The target is a nucleotidyltransferase domain-containing protein from a Chloroflexota bacterium.

Target sequence: MIDIAAVRRNLATRAERQLAEREKRRAAAEQAVTAAARRAAPSFPSVRRVFLFGSVIRNNAFRADSDVDVAVEGLGTADYFAIWRAIEEAAPEWTVDVRDITQPSEFADRVRSTGKQIYERVDPTAEG

Starting nanobody (VHH), numbered sequentially along the chain: QVQLQESGGGSVQAGGSLTLSCAASGYAFLIRATGWFRQAPGKENEGVAAIRFTTGRVTYADSVKGRFTISRDNAKDTVYLRMNSLKPEDTAIYYCASLARRPEHGKSDIYWGQGTQVTVSS

Predicted starting complex, target first:
């Protein structure tokens, strides 16, 4: 005899645990890469803002094999590789994907509007 | 250890074209992105173009946008810089560089080629 109600309760409890584990991984990735970006960005004077975007900031979207998407505003071509390396060195358990949003674009606008800003340079006087 | 070899440099007249190649060997599968950089006499090194391997996304310096095209041939582990409408101010030593993970500890590092001379005469 199969107790259908007990089977349904057990499946629901498993689903709740799986969602909790996924959220725990997402939060760990978000925290680690936020800290890494905040540590790395001050060494790059042209960098103005840094955002997280993509699955790492969406509930239940981040998989264990997902990249942590990072967007950098104020990034020159020469600094692109250096800041990417610095962030990965400071968050070695996570794969990071660095994108430049310095130039205007629909992508840059979407990141600025829906992303999570994690760094902003305090610029005493910026002309231009 | 990733090793990069540039080729395709030379001398051309203003308005001419050249294509540079950057061939990767030694753990080329560890490369995340490759870019071109240049250094003219008396000037600092400047980034020219870069391509991200996972997405194919490209970035250009403003001074070359519309004239230069970076591309990648996945099957040959080679990145190209097609340079059109060359100007005397494009004269420089051009270097390719790759951001790649080191096999021994997984951290990323930057690997440089030896450079190739491009000379654009008026």
């Amino acid at each position: 005899m199969i107790d259908i109600a007990a089977v349904r309760r057990n499946l629901a409890t498993r689903a709740e645990r799986q969602l909790a584990e996924r959220e725990k991984r997402r939060a760990a990735a978000e925290q680690a890469v936020t800290a890494a970006a905040r540590r790395a960005a001050p060494s790059f004077p042209s960098v103005r803002r840094v955002f997280l975007f993509g699955s790492v900031i969406r509930n239940n979207a981040f998989r264990a094999d997902s990249d942590v998407d990072v967007a950098v505003e104020g990034l020159g071509t020469a600094d692109y590789f250096a800041i990417w390396r610095a962030i990965e060195e400071a968050a070695p358990e996570w794969t990071v994907d660095v994108r430049d949003i310095t130039q205007p674009s629909e992508f840059a606008d979407r990141v600025r509007s829906t992303g999570k800003q994690i760094y902003e340079r305090v610029d005493p006087t910026a002309e231009g | 250890q990733v090793q990069l070899q540039e080729s395709g440099g030379g001398s051309v007249q203003a308005g001419g074209s050249l294509t540079l190649s950057c061939a990767a060997s030694g753990y080329a599968f560890l490369i995340r992105a490759t870019g071109w950089f240049r250094q003219a006499p008396g000037k600092e090194n400047e980034g020219v173009a870069a391509i991200r391997f996972t997405t194919g996304r490209v970035t250009y310096a403003d001074s070359v946008k519309g004239r230069f095209t970076i591309s990648r041939d996945n099957a040959k582990d080679t990145v190209y810089l097609r340079m059109n409408s060359l100007k005397p101010e494009d004269t420089a030593i051009y270097y390719c560089a790759s951001l790649a993970r080191r096999p021994e500890h997984g951290k990323s590092d930057i690997y440089w080629g030896q450079g190739t001379q491009v000379t654009v005469s008026s």

None of these binders has been made or tested, and all structures and binding effects are computed predictions.

The first candidate is A33W. The binder's Ala33, in CDR1, rests against the target's Phe81. The variant is predicted to be about as good a binder as the current lead, the starting design, which is kept. Trp33 lies against the target's Trp84 instead, and the pose shifts. The binder gains hydrogen bonds to the target's Asp65, Asp67 and Val96, but loses the salt bridge from its Arg32 to Glu88 and the packing of its Phe37 on Ala78. The large ring seems to fit only through a rearrangement whose gains and losses cancel.

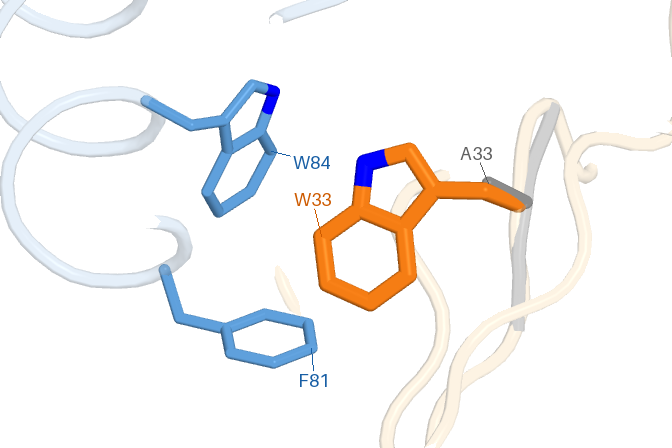
A33W beside the target's Phe81 and Trp84, with the old binder laid onto the new pose, the old side chain in gray, the new one in orange and target residues in blue. Here and below, any dashes link polar atoms that lie close in one sampled model; the text counts only contacts that most of the models share.

Next is T34P, in CDR1, where the binder's Thr34 only grazes the target's Phe81. The edit makes the nanobody bind worse in the prediction. No reliable pose emerges. With so little direct contact at stake, the likelier cause is that proline restricts the backbone and removes its amide hydrogen, disturbing neighboring residues.

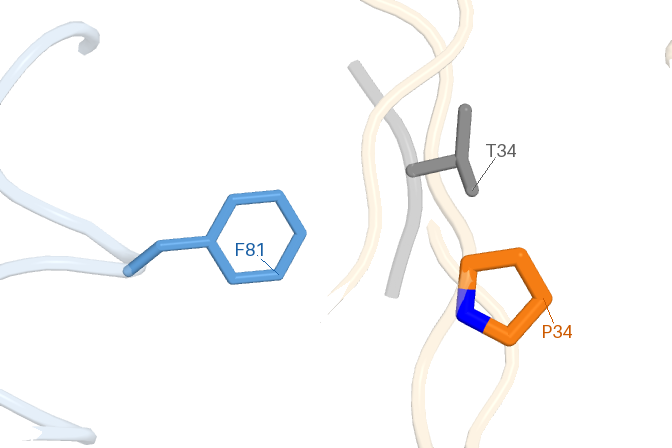
T34P with the target's Phe81.

R32H and D109N come together. The binder's Arg32, in CDR1, lies against the target's Trp84, forms a salt bridge with Glu88 and hydrogen-bonds to the Val96 backbone. The binder's Asp109, in CDR3, pairs with the target's Arg85. With these edits, predicted binding gets worse. The binder has no well-defined placement. Each edit removes a charge that complements the target, so either or both could be responsible.

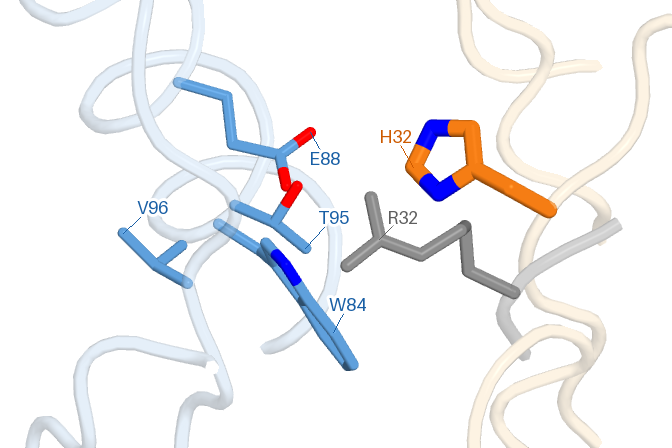
R32H with the target's Trp84, Glu88, Thr95 and Val96.

L99W changes a CDR3 leucine that nestles against the target's Phe81 and Trp84. This variant is predicted to bind less avidly than the current lead. Its position on the target is uncertain. Tryptophan is still hydrophobic, but its rigid double ring may be too large for the space beside these aromatic residues.

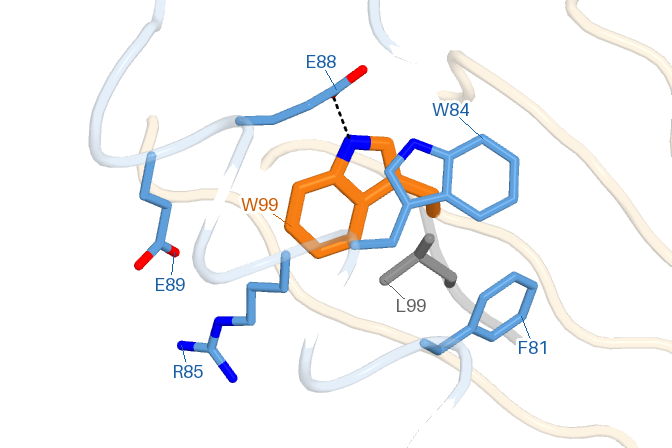
L99W with the target's Phe81, Trp84, Arg85, Glu88 and Glu89.

S98Y replaces a CDR3 serine that is in marginal contact with the target's Phe81. The predicted verdict is an equivalent binder, and the lead stays unchanged. Tyr98 also just brushes Phe81, which suggests that this position is poorly placed to turn extra bulk into packing.

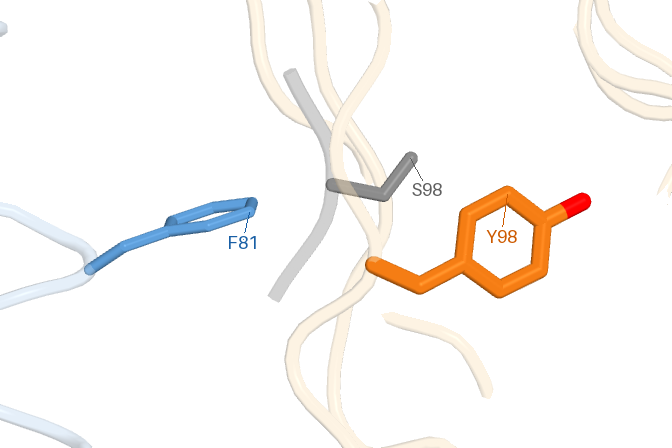
S98Y with the target's Phe81.

L99E returns to the binder's leucine that meets the target's Phe81 and Trp84. The computed result is a loss of binding relative to the current lead. The complex does not settle into a dependable pose. A carboxylate is costly to strip of water and probably makes a poor partner for this aromatic surface, even with the target's Arg85 nearby.

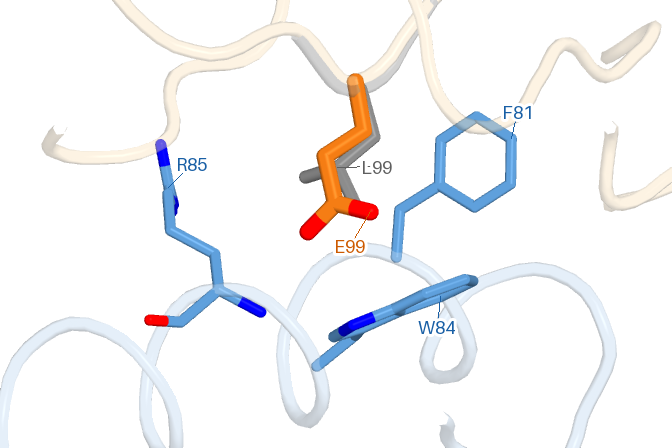
L99E laid onto the earlier design's pose, with the target's Phe81, Trp84 and Arg85.

R32E reverses the charge of the binder's Arg32, which engages the target's Trp84, Glu88 and Val96 backbone. The variant is predicted to be a worse binder than the current lead. No clear binding geometry is found. Glutamate would be expected to repel Glu88 and cannot donate a hydrogen bond as arginine does. Changing this position is thus enough to hurt, although the effect of the earlier histidine remains unresolved.

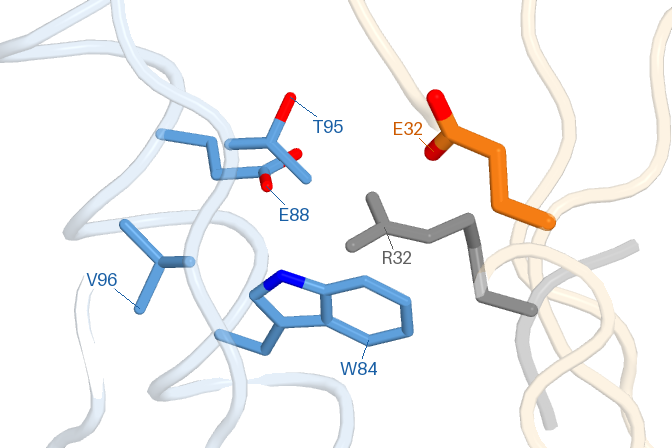
R32E with the target's Trp84, Glu88, Thr95 and Val96.

S108W alters CDR3, where the binder's Ser108 hydrogen-bonds to the target's Glu88. The edit is predicted to make the nanobody bind worse. The pose becomes unreliable. Tryptophan removes the small hydroxyl donor and probably crowds the target helix that carries Glu88.

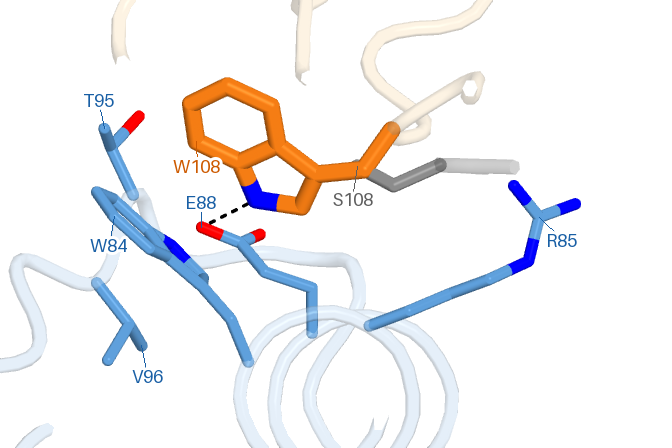
S108W with the target's Trp84, Arg85, Glu88, Thr95 and Val96.

I110K replaces a CDR3 isoleucine that leans on the target's Phe81 and Arg85. With lysine here, predicted binding gets worse. The binder cannot be placed with confidence. The edit likely gives up branched hydrophobic packing while bringing a positive charge close to Arg85.

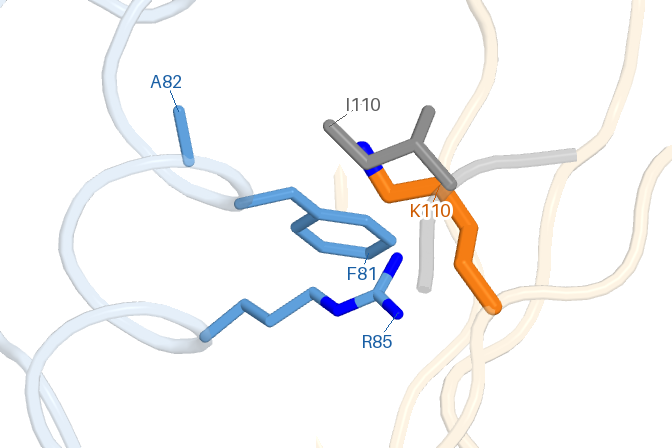
I110K with the target's Phe81, Ala82 and Arg85.

S108D puts an acid in place of the binder's serine that hydrogen-bonds to the target's Glu88. This variant is expected to bind less avidly than the current lead. It yields no trustworthy pose. Aspartate is fairly small, so the probable trouble is chemical: a hydrogen-bond donor becomes a negative charge facing another negative charge.

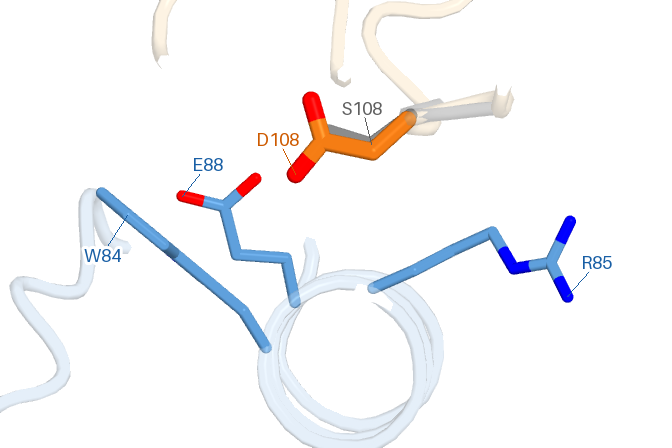
S108D laid onto the earlier design's pose, with the target's Trp84, Arg85 and Glu88.

R52L is in CDR2. The binder's Arg52 lies against the target's Trp84 and Asp97 and forms a salt bridge with the latter, but also sits near the like-charged Arg99. The predicted verdict is an equivalent binder, so arginine stays. Leu52 rests on the target's Tyr80 instead. Hydrophobic contact and relief from charge repulsion may together make up for the missing salt bridge.

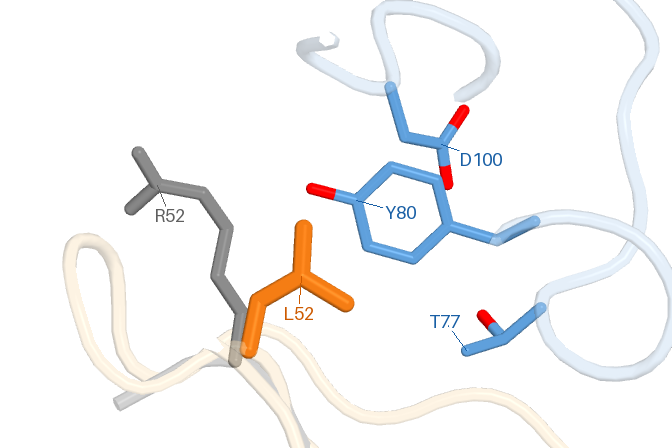
R52L with the target's Thr77, Tyr80 and Asp100, the old binder laid onto the new pose.

S108T adds a methyl group to the binder's Ser108, the hydrogen-bond partner of the target's Glu88. The result is a large gain in predicted binding, and this candidate becomes the current lead. Thr108 keeps the bond to Glu88 and also presses against the target's Arg85. Unlike tryptophan and aspartate, threonine preserves a short hydroxyl donor, and its branch plausibly fills a small gap and steadies the loop.

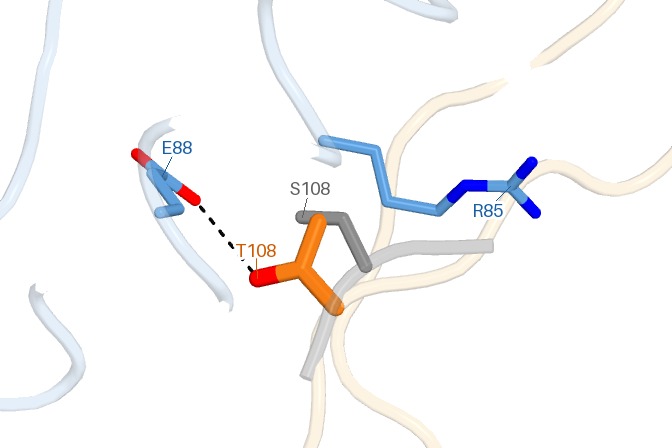
S108T with the target's Arg85 and Glu88.

A97G removes the methyl group of the binder's Ala97, a CDR3 residue that touches the target's Phe81 in the current lead. The variant is predicted to be a far worse binder than that lead. Gly97 hardly reaches Phe81, and the pose shifts. The binder's Ala33 leaves Trp84, its Phe37 leaves Ala78, and its Gly47 loses a backbone hydrogen bond to Thr77. New contacts from the binder's Arg32 and Thr59 evidently do not compensate. Lost packing and a more flexible backbone at the base of CDR3 may both contribute.

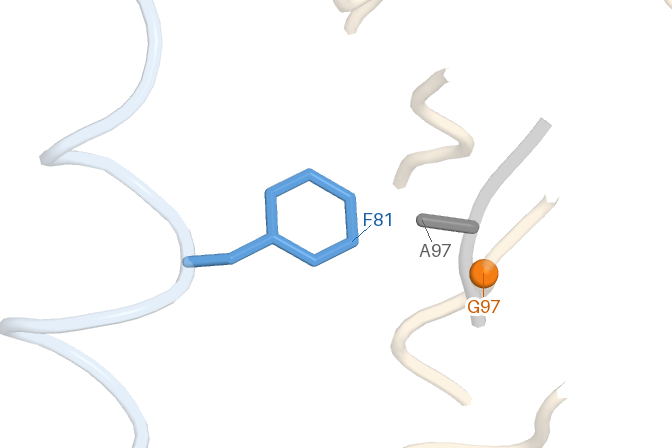
A97G with the target's Phe81.

T108Y replaces the binder's Thr108, which contacts the target's Arg85 and hydrogen-bonds to Glu88. The edit makes the nanobody bind far worse in the prediction. No convincing pose remains. Tyrosine has a hydroxyl, but carries it at the far end of a bulky ring. Taken with the tryptophan result, this suggests that the site needs a donor close to the backbone.

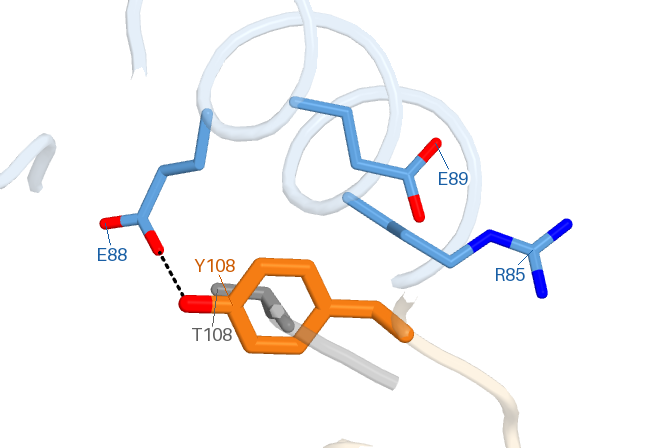
T108Y with the target's Arg85, Glu88 and Glu89.

L30R and A33L are made together in CDR1. The binder's Leu30 has no consistent contact with the target, while its Ala33 now touches the target's Phe81 and Trp84. Predicted binding gets better, and both edits pass into the current lead. Arg30 also finds no regular partner, whereas Leu33 reaches Tyr80 as well as Phe81 and Trp84. The binder's Arg32 gains packing with Trp84 and its Thr59 with Tyr80, while its Gly47, Arg52 and Ala97 lose contact of one kind or another with Thr77, Trp84 and Phe81, respectively. Leucine may fill the aromatic patch better than alanine without the disruption of tryptophan, but neither edit is tried alone, so the credit cannot be assigned.

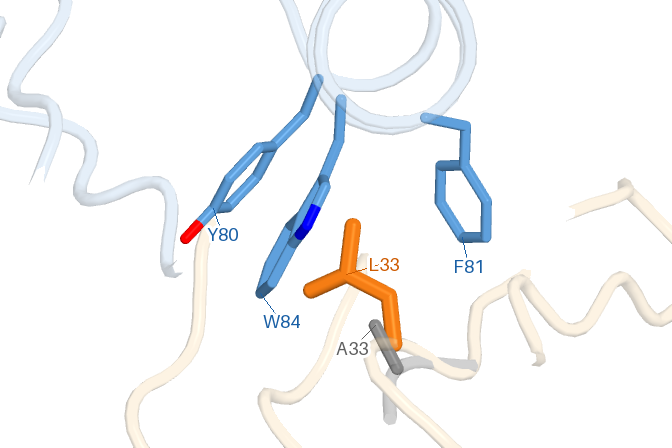
A33L with the target's Tyr80, Phe81 and Trp84, the old binder laid onto the new pose.

T55D changes a CDR2 threonine that has no lasting contact with the target. This variant is predicted to bind more avidly than the current lead, and it takes over that role. Asp55 makes only glancing contact with the target's Arg99, and the binder's Arg52 gains packing against Tyr80. No direct salt bridge from Asp55 explains the improvement. Its charge may ease the repulsion between Arg99 and the binder's nearby Arg52 and Arg57.

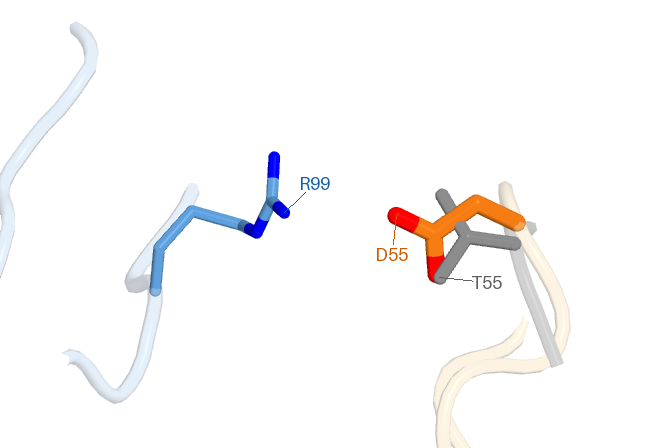
T55D with the target's Arg99.

T34A is paired with I110L. The binder's Thr34 skims the target's Phe81, and its Ile110 sits against Phe81 and Arg85. The predicted verdict is an equivalent binder, and neither edit is carried forward. Ala34 stays at the fringe of Phe81, while Leu110 keeps Phe81 but loses Arg85. The binder's Arg32 gains a salt bridge to Asp67, but its Leu99 leaves Phe81, and its Arg52 and Arg101 lose hydrogen bonds to Tyr80 and the Trp94 backbone. These mild substitutions appear tolerable as a pair, in contrast to the earlier proline and lysine.

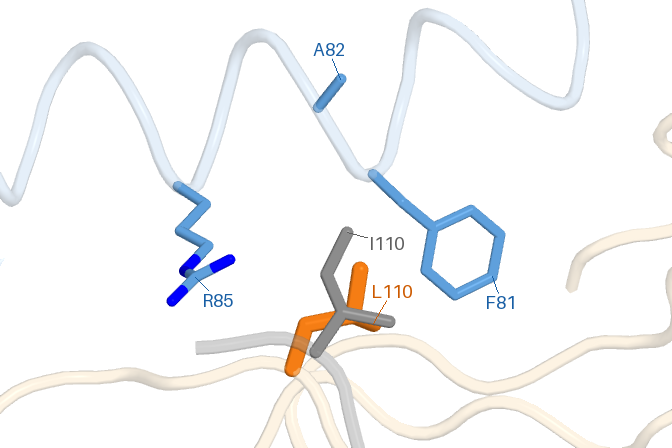
I110L with the target's Phe81, Ala82 and Arg85.

L99I swaps the binder's Leu99, now in contact with the target's Phe81, Trp84 and Arg85, for its isomer. The computed result is a loss of binding relative to the current lead. Ile99 keeps the aromatic contacts but no longer reaches Arg85, and a new salt bridge from the binder's Arg32 to the target's Asp67 does not make up the difference. Isoleucine branches nearer the backbone, so shape seems to matter here as well as size and hydrophobicity.

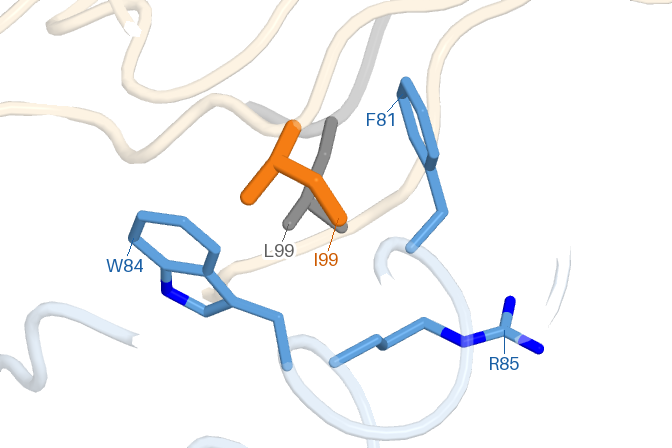
L99I with the target's Phe81, Trp84 and Arg85.

The best design overall carries L30R, A33L, T55D and S108T. It is predicted to bind far better than the starting nanobody, and its interface is modelled with confidence.

Final sequence: QVQLQESGGGSVQAGGSLTLSCAASGYAFRIRLTGWFRQAPGKENEGVAAIRFTDGRVTYADSVKGRFTISRDNAKDTVYLRMNSLKPEDTAIYYCASLARRPEHGKTDIYWGQGTQVTVSS

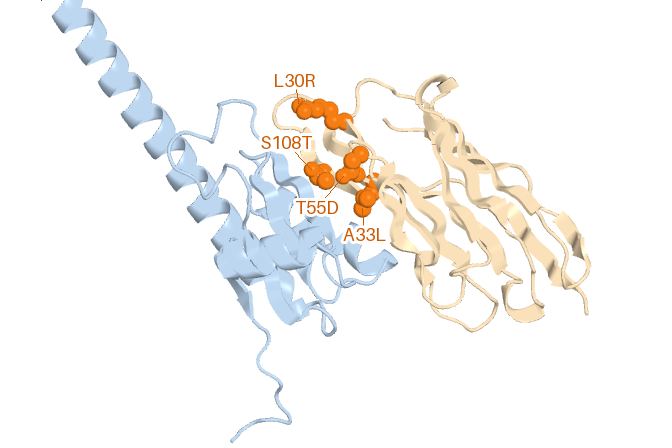
The whole final complex, with the target in pale blue, the binder in pale orange and the side chains that differ from the start as orange spheres.

The predictions favor a binder that covers the target's helical patch of Tyr80, Phe81 and Trp84 with well-fitted hydrophobic side chains. Leucine is preferred at binder position 99 and fits at 33, where its benefit is seen only together with L30R. Position 110 suits isoleucine and tolerates leucine alongside T34A, while 97 favors alanine over glycine. The binder's Phe37, Ala50 and Thr59 complete this surface.

Around that patch, the predictions favor complementary polar groups. The target's Glu88 takes salt bridges from the binder's Arg32 and Arg101 and a hydrogen bond from position 108, where threonine gives the largest gain. The target's Arg85 pairs with the binder's Asp109. On the neighboring strand, the target's Asp97 pairs with the binder's Arg52, although leucine does about as well there in the starting design, and an aspartate at binder position 55 is favored near the target's Arg99.

The changes to avoid, by these predictions, are acids at binder positions 32, 99 and 108, lysine at 110, large rings at 99 and 108, isoleucine at 99, proline at 34 and glycine at 97. Aromatic bulk at 33 or 98 brings no predicted benefit.